# Mutating a nanobody against a Halorubellus MTH865 family protein

The starting design is a nanobody set against a helix of its target, an MTH865 family protein from Halorubellus.

Target sequence: MPEDATKWSSVERDREAAERAVRQRLAVVLADVAFPVEDQLAVAAAVDAPHSQRVTVGDRRFTAMELAVRLEPYQDFPYESLDALVDDVVAGLREEELL

Starting nanobody: EVQLVESGGGLVQAGDSLRLSCTASGRTSLIKFVAWFRQAPGKEREFVSVIYLKNGLTDYADSVRGRFSISADSAKNTVYLQMNSLKPEDTAVYYCAVIYSTRDVRLSDEDDYDHWGQGTQVTVSS

Numbering is sequential along each chain, without an antibody scheme. All structures and effects here come from computation, not experiment.

The nanobody's Phe33 (CDR1), Val50, Tyr52 and Leu57 (CDR2), and Thr102 and Leu107 (CDR3) cover the target's hydrophobic Met65 and Val69. Around them, Lys54 pairs with target Glu72, Asp104 pairs with target Arg60 and Arg70, and Asn55 hydrogen-bonds to target Gln40. Each step mutates the template, meaning the best design so far.

## Step 1: Gly56→Gln and Asp59→Glu

How does this variant fare against the template? It is predicted to fare worse, with no reliable pose. In CDR2, Gly56 grazes target Leu41, and Asp59 grazes target Thr63 and Met65. Both replacements need more room, but their effects cannot be separated.

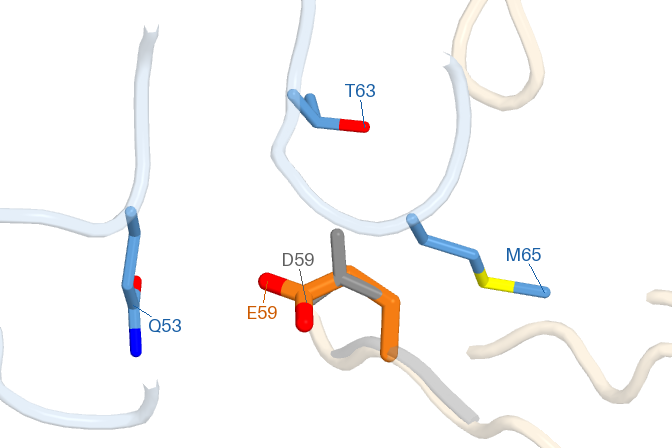
Asp59→Glu overlaid on the earlier pose near target Thr63 and Met65, with the old side chain gray, the new one orange and target residues blue. In every panel, a dashed line is a polar contact in that particular model; the text goes by what most predictions agree on, which may be fewer bonds.

## Step 2: Tyr52→Met

Is this variant going to bind worse? Yes, it is predicted to, and its placement becomes uncertain. Tyr52 rests on target Val69 and hydrogen-bonds to target Glu72. Methionine is hydrophobic but has neither ring nor hydroxyl, so it probably cannot do both jobs.

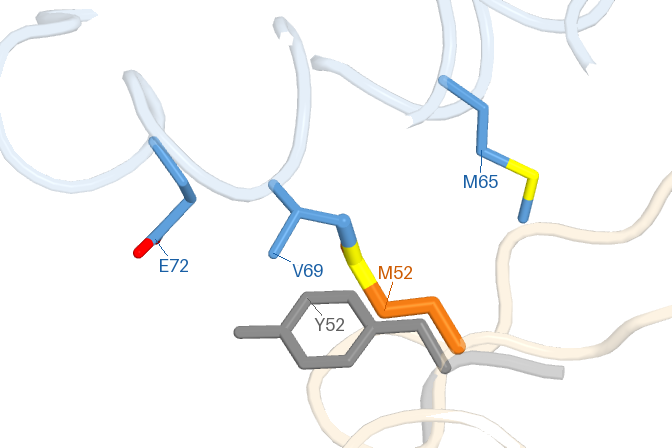
Tyr52→Met beside target Met65, Val69 and Glu72.

## Step 3: Phe33→Leu and Leu57→Met

What do these mutations do to the interaction? They loosen it in the prediction, leaving no dependable pose. Phe33 covers target Met65 and Val69, while Leu57 lies against target Leu41 and Met65. Two parts of the hydrophobic contact change together, so neither can be blamed alone.

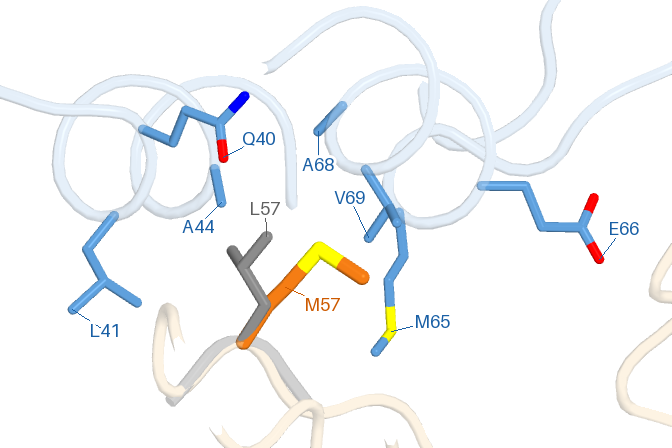
Leu57→Met overlaid on the earlier pose near target Leu41 and Met65.

## Step 4: Leu107→Phe

How does phenylalanine compare here? It is predicted to fare far better, and the variant becomes the template. Like leucine, it packs against target Met65 and Glu66 and keeps a backbone hydrogen bond to Glu66, while nanobody Thr102 loses touch with target Val69. With the same partners before and after, the gain may come from a broad ring covering the helix more fully.

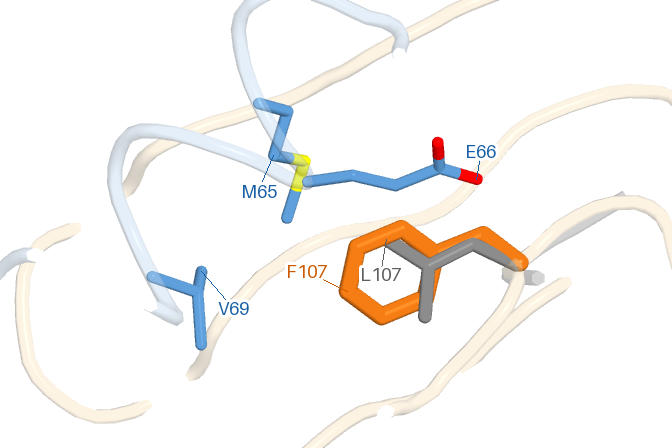
Leu107→Phe beside target Met65, Glu66 and Val69.

## Step 5: Ser101→Asn

Will this variant bind worse? Yes, the prediction is weaker binding. Neither side chain at this CDR3 position makes lasting contact with the target, so the contacts leave the loss unexplained.

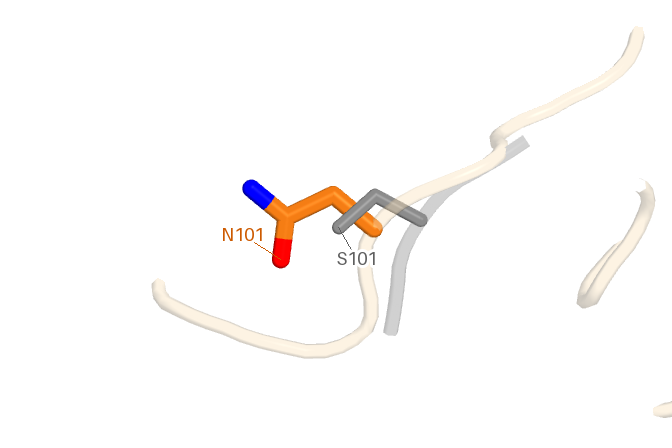
Ser101→Asn, with no target residue near enough to draw.

## Step 6: Tyr52→Leu

What does leucine do to the interaction? It is predicted to loosen it greatly, and no convincing pose emerges. Like methionine, leucine could offer target Val69 a nonpolar surface but cannot hydrogen-bond to target Glu72. The two losses suggest that hydrophobicity alone is insufficient here.

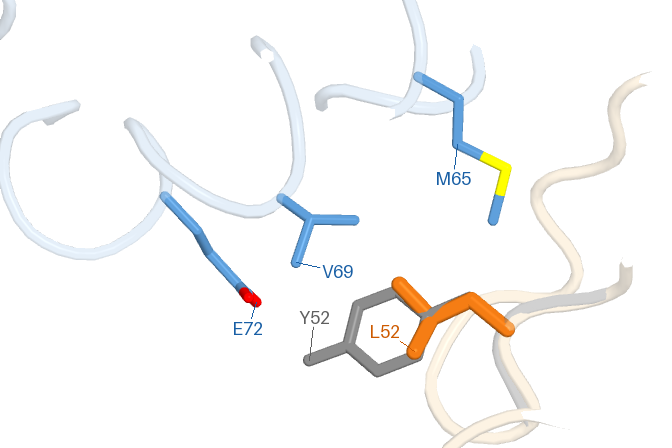
Tyr52→Leu overlaid on the earlier pose near target Val69 and Glu72.

## Step 7: Leu30→Arg, Arg106→Gln and Asp112→Ser

How does this trio fare against the template? It is predicted to fare better, and all three mutations carry forward. In CDR3, Arg106 sits near the target's equally positive Arg60, whereas neutral Gln106 just brushes target Glu66. Positions 30 and 112 make no steady contact before or after, and framework Asp62 gains one with target Pro50. Relief of charge repulsion is plausible, though no mutation is tested alone.

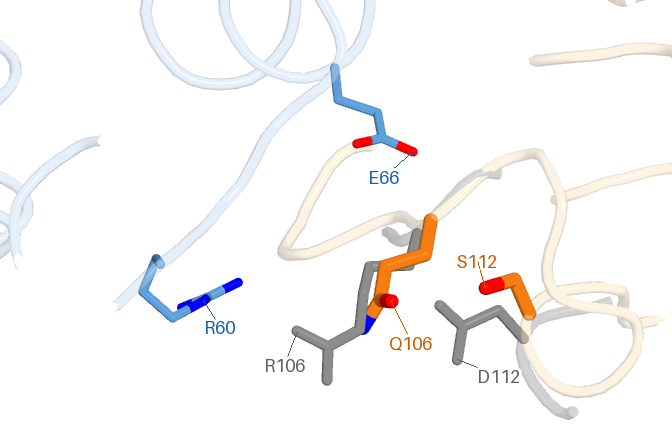
Arg106→Gln and Asp112→Ser, shown with target Arg60 and Glu66.

## Step 8: Thr58→His and Asp59→Asn

Is this pair going to bind worse? Yes, according to the prediction. In the current template, Asp59 hydrogen-bonds to target His51 and packs against it and Met65; Asn59 keeps only Met65. His58 skims target Leu41 and Met65, where threonine skims just Met65. Nanobody Tyr52 also stops packing on target Glu72, and Asp62 leaves target Pro50. The carboxylate may be what holds His51, though either mutation could contribute.

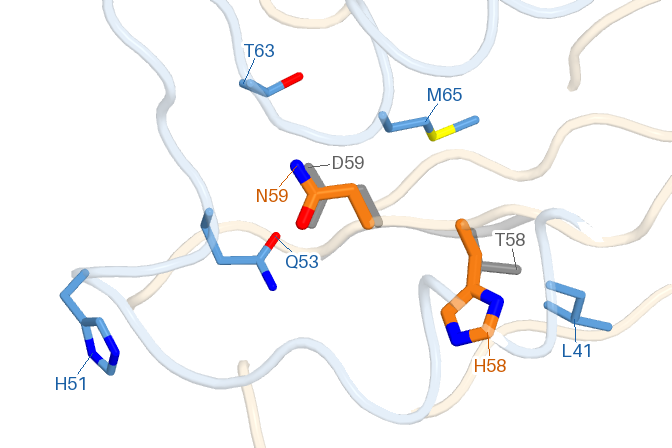
Thr58→His and Asp59→Asn beside target Leu41, His51 and Met65.

## Step 9: Phe33→Tyr and Thr58→Ile

What happens to the interaction with these two? It loosens sharply in the model, with no trustworthy pose. Tyrosine adds a hydroxyl where Phe33 meets the nonpolar target Met65 and Val69, which could be costly to bury. Isoleucine replaces a threonine that hardly reaches the target, but it may share the blame.

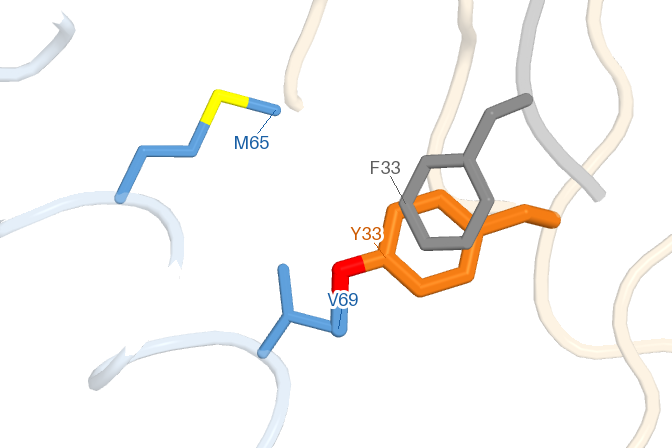
Phe33→Tyr beside target Met65 and Val69.

## Step 10: Phe33→Leu and Asp114→Asn

How does this variant compare with the template? It is predicted to fare better and takes over as the template. Leu33 only grazes target Met65, giving up phenylalanine's packing there and on Val69, but nanobody Phe107 now reaches Val69. Asp62 loses target Pro50, and position 114 in CDR3 has no steady contact either way.

The smaller residue may make room for the ring at 107, which is absent in step 3, where Leu33 is part of a losing pair. Its companion mutation also differs, however, so the credit remains shared.

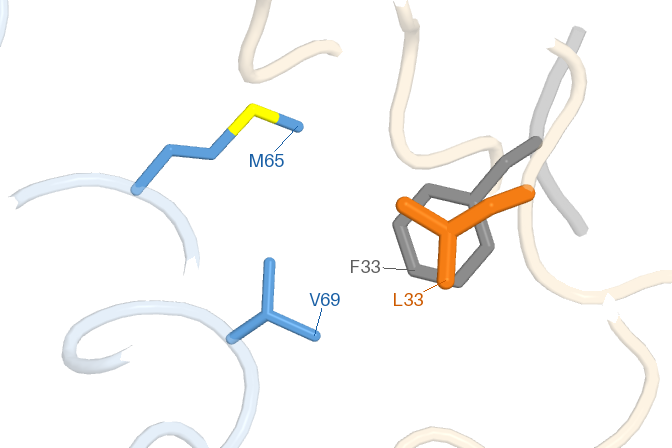
Phe33→Leu beside target Met65 and Val69.

## Step 11: Asp59→Glu

Will this variant bind worse? Yes, it is expected to bind far worse. Glutamate still packs on target His51 and Met65, but its hydrogen bond moves from His51 to target Thr63. In the nanobody framework, Phe47 loses target His51 and Asp62 loses its hydrogen bond to target Ser52, although Arg65 gains contact with His51. The charge is unchanged, so the extra length probably upsets the fit against this target loop.

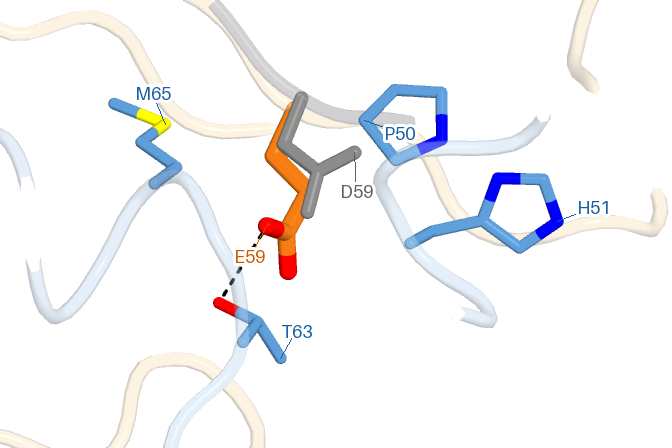
Asp59→Glu beside target His51, Thr63 and Met65.

## Step 12: Leu33→Val, Gln106→Leu and Phe107→Ile

What do these three do to the interaction? They are predicted to loosen it severely, and the pose becomes unreliable. Leu33 and Gln106 touch the target only lightly, whereas Phe107 spans target Met65, Glu66 and Val69. Losing the ring is the likeliest cause, though it is not isolated here.

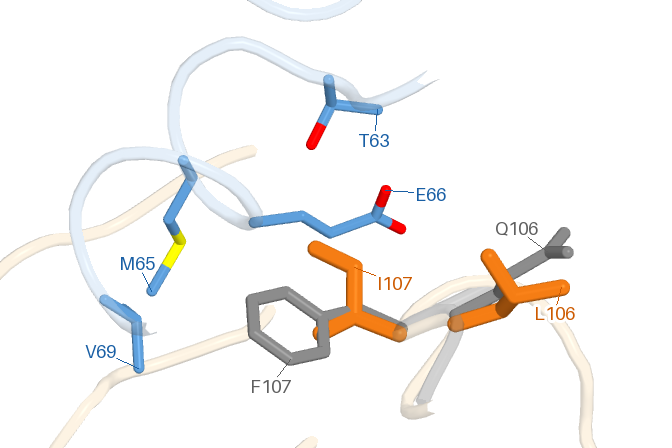
Phe107→Ile and Gln106→Leu overlaid on the earlier pose near target Met65, Glu66 and Val69.

## Step 13: Leu57→Phe and Ser112→Gly

How does this pair fare? It is predicted to fare far worse, without a settled pose. Leu57 now nestles against target Gln40 and Leu41, where a ring may be too bulky. Ser112 has no steady contact, but glycine could make CDR3 more flexible, so the cause stays open.

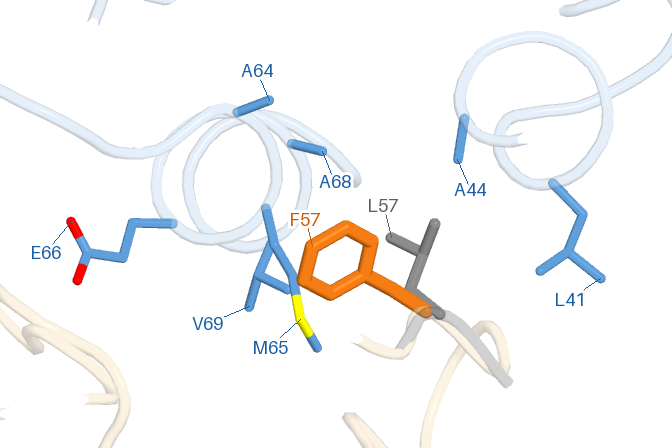
Leu57→Phe overlaid on the earlier pose near target Leu41, Ala44 and Met65.

## Step 14: Lys54→Ser and Ser112→Asp

Is binding going to be worse? Yes, far worse in the prediction, with no credible placement. Lys54 packs against target Glu72 and forms a salt bridge with it, which short, neutral serine cannot reproduce. That is a likely cost, although restoring aspartate at 112, away from the target, may also matter.

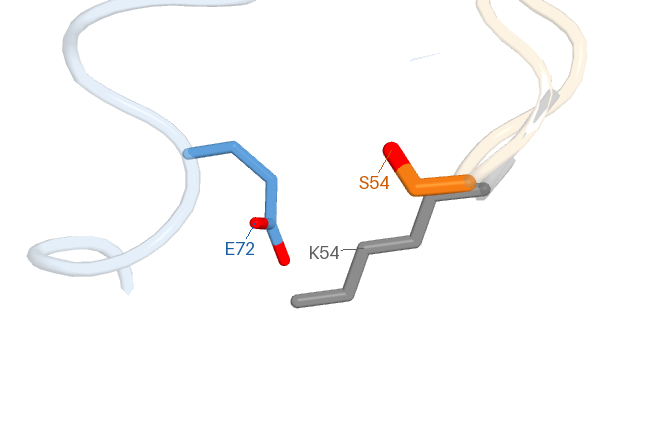
Lys54→Ser overlaid on the earlier pose near target Glu72.

## Step 15: Thr58→Lys

What does lysine do to the interaction? Nothing notable; the predicted interaction holds, and the template stays. Like threonine, lysine only skims target Met65, and its charge finds no partner.

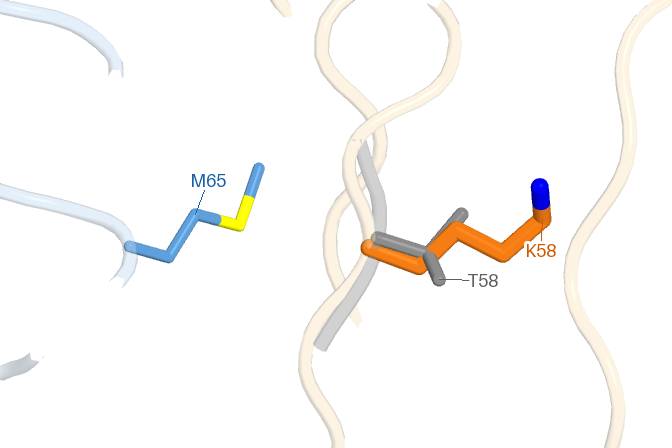
Thr58→Lys beside target Met65.

## Step 16: Thr58→Asp

How does aspartate compare with the template? It is predicted to fare about equally and is not carried forward. It too just grazes target Met65, while neighbouring Leu57 adds contact with target Ala68. Tolerance of both charges suggests that this side chain contributes little to the interface.

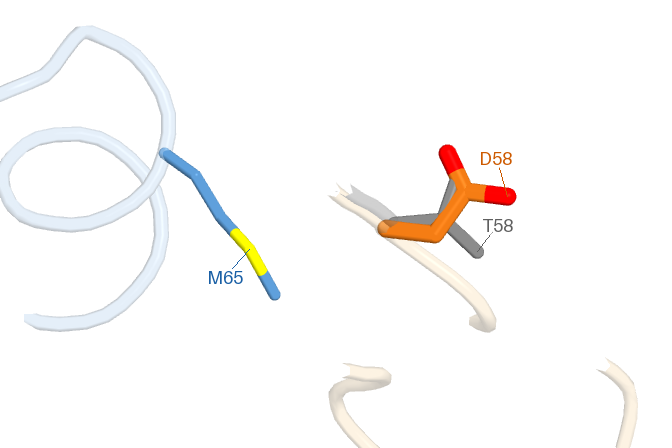
Thr58→Asp beside target Met65.

## Step 17: Asp59→Ser and Arg103→Gly

Will this pair bind worse? Yes, it is predicted to bind far worse, and no firm pose remains. Serine may be too short to replace Asp59's hydrogen bond to target His51. In CDR3, glycine removes Arg103's salt bridge to target Glu96, along with its unfavorable closeness to target Arg70. Either lost bond could outweigh that relief.

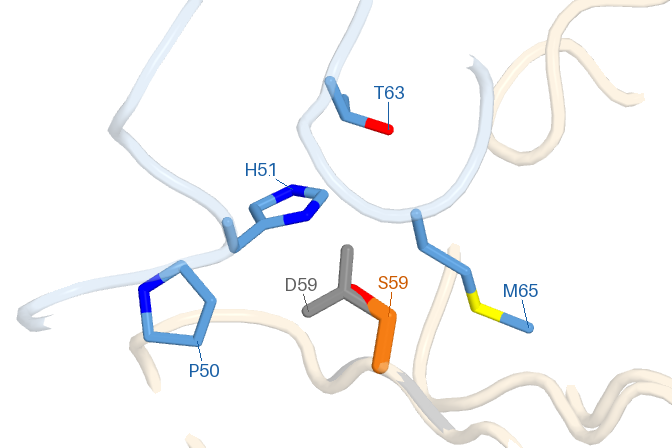
Asp59→Ser overlaid on the earlier pose near target His51, Thr63 and Met65.

## Step 18: Phe107→Leu

What does this mutation do to the interaction? It loosens it greatly in the model, leaving the pose in doubt. Phe107 covers target Met65, Glu66 and Val69, and with leucine also at 33, neither position offers that patch a ring. This single reversal agrees with step 4 in favoring phenylalanine.

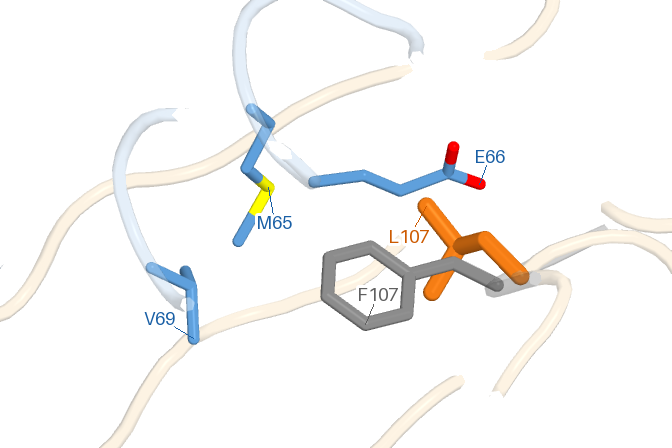
Phe107→Leu overlaid on the earlier pose near target Met65, Glu66 and Val69.

## The resulting design

The best design is the template from step 10, carrying Leu30→Arg, Phe33→Leu, Arg106→Gln, Leu107→Phe, Asp112→Ser and Asp114→Asn. It is predicted to bind far better than the start, with a confidently modelled interface.

Final nanobody: EVQLVESGGGLVQAGDSLRLSCTASGRTSRIKLVAWFRQAPGKEREFVSVIYLKNGLTDYADSVRGRFSISADSAKNTVYLQMNSLKPEDTAVYYCAVIYSTRDVQFSDEDSYNHWGQGTQVTVSS

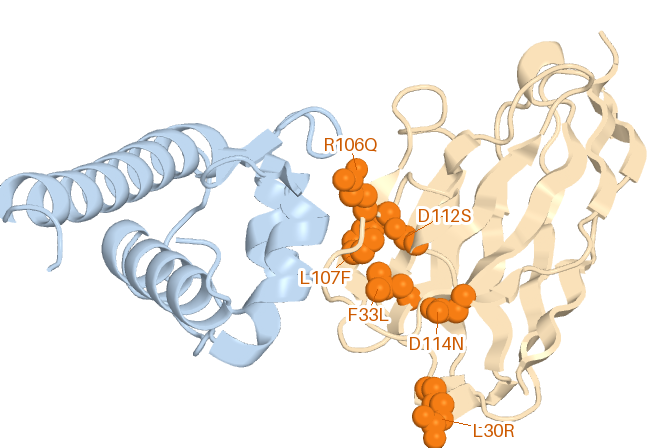
The final complex, with the target pale blue, the nanobody pale orange and side chains that differ from the start as orange spheres.

## What this target wants from a binder

The predictions favor hydrophobic cover over target Met65 and Val69, above all from phenylalanine at nanobody position 107 and tyrosine at 52, supported by Val50 and Thr102. Leucine suffices at 33 alongside Phe107, and Leu57 suits target Gln40 and Leu41.

Around that core, they favor aspartate at 59 for target His51, with framework Phe47, Asp62 and Arg65 meeting the same loop. The best design also keeps Asn55 bonded to target Gln40 and matches charges: Lys54 to target Glu72, Arg103 to target Glu96, and Asp104 to target Arg60 and Arg70. Position 58 accepts either charge.

The predictions argue most clearly against aliphatic replacements for the rings at 52 and 107, a longer acid at 59, and asparagine at 101. On evidence from combined mutations only, they also discourage tyrosine at 33, a ring at 57, removing Lys54 or Arg103, and a positive charge at 106 near target Arg60.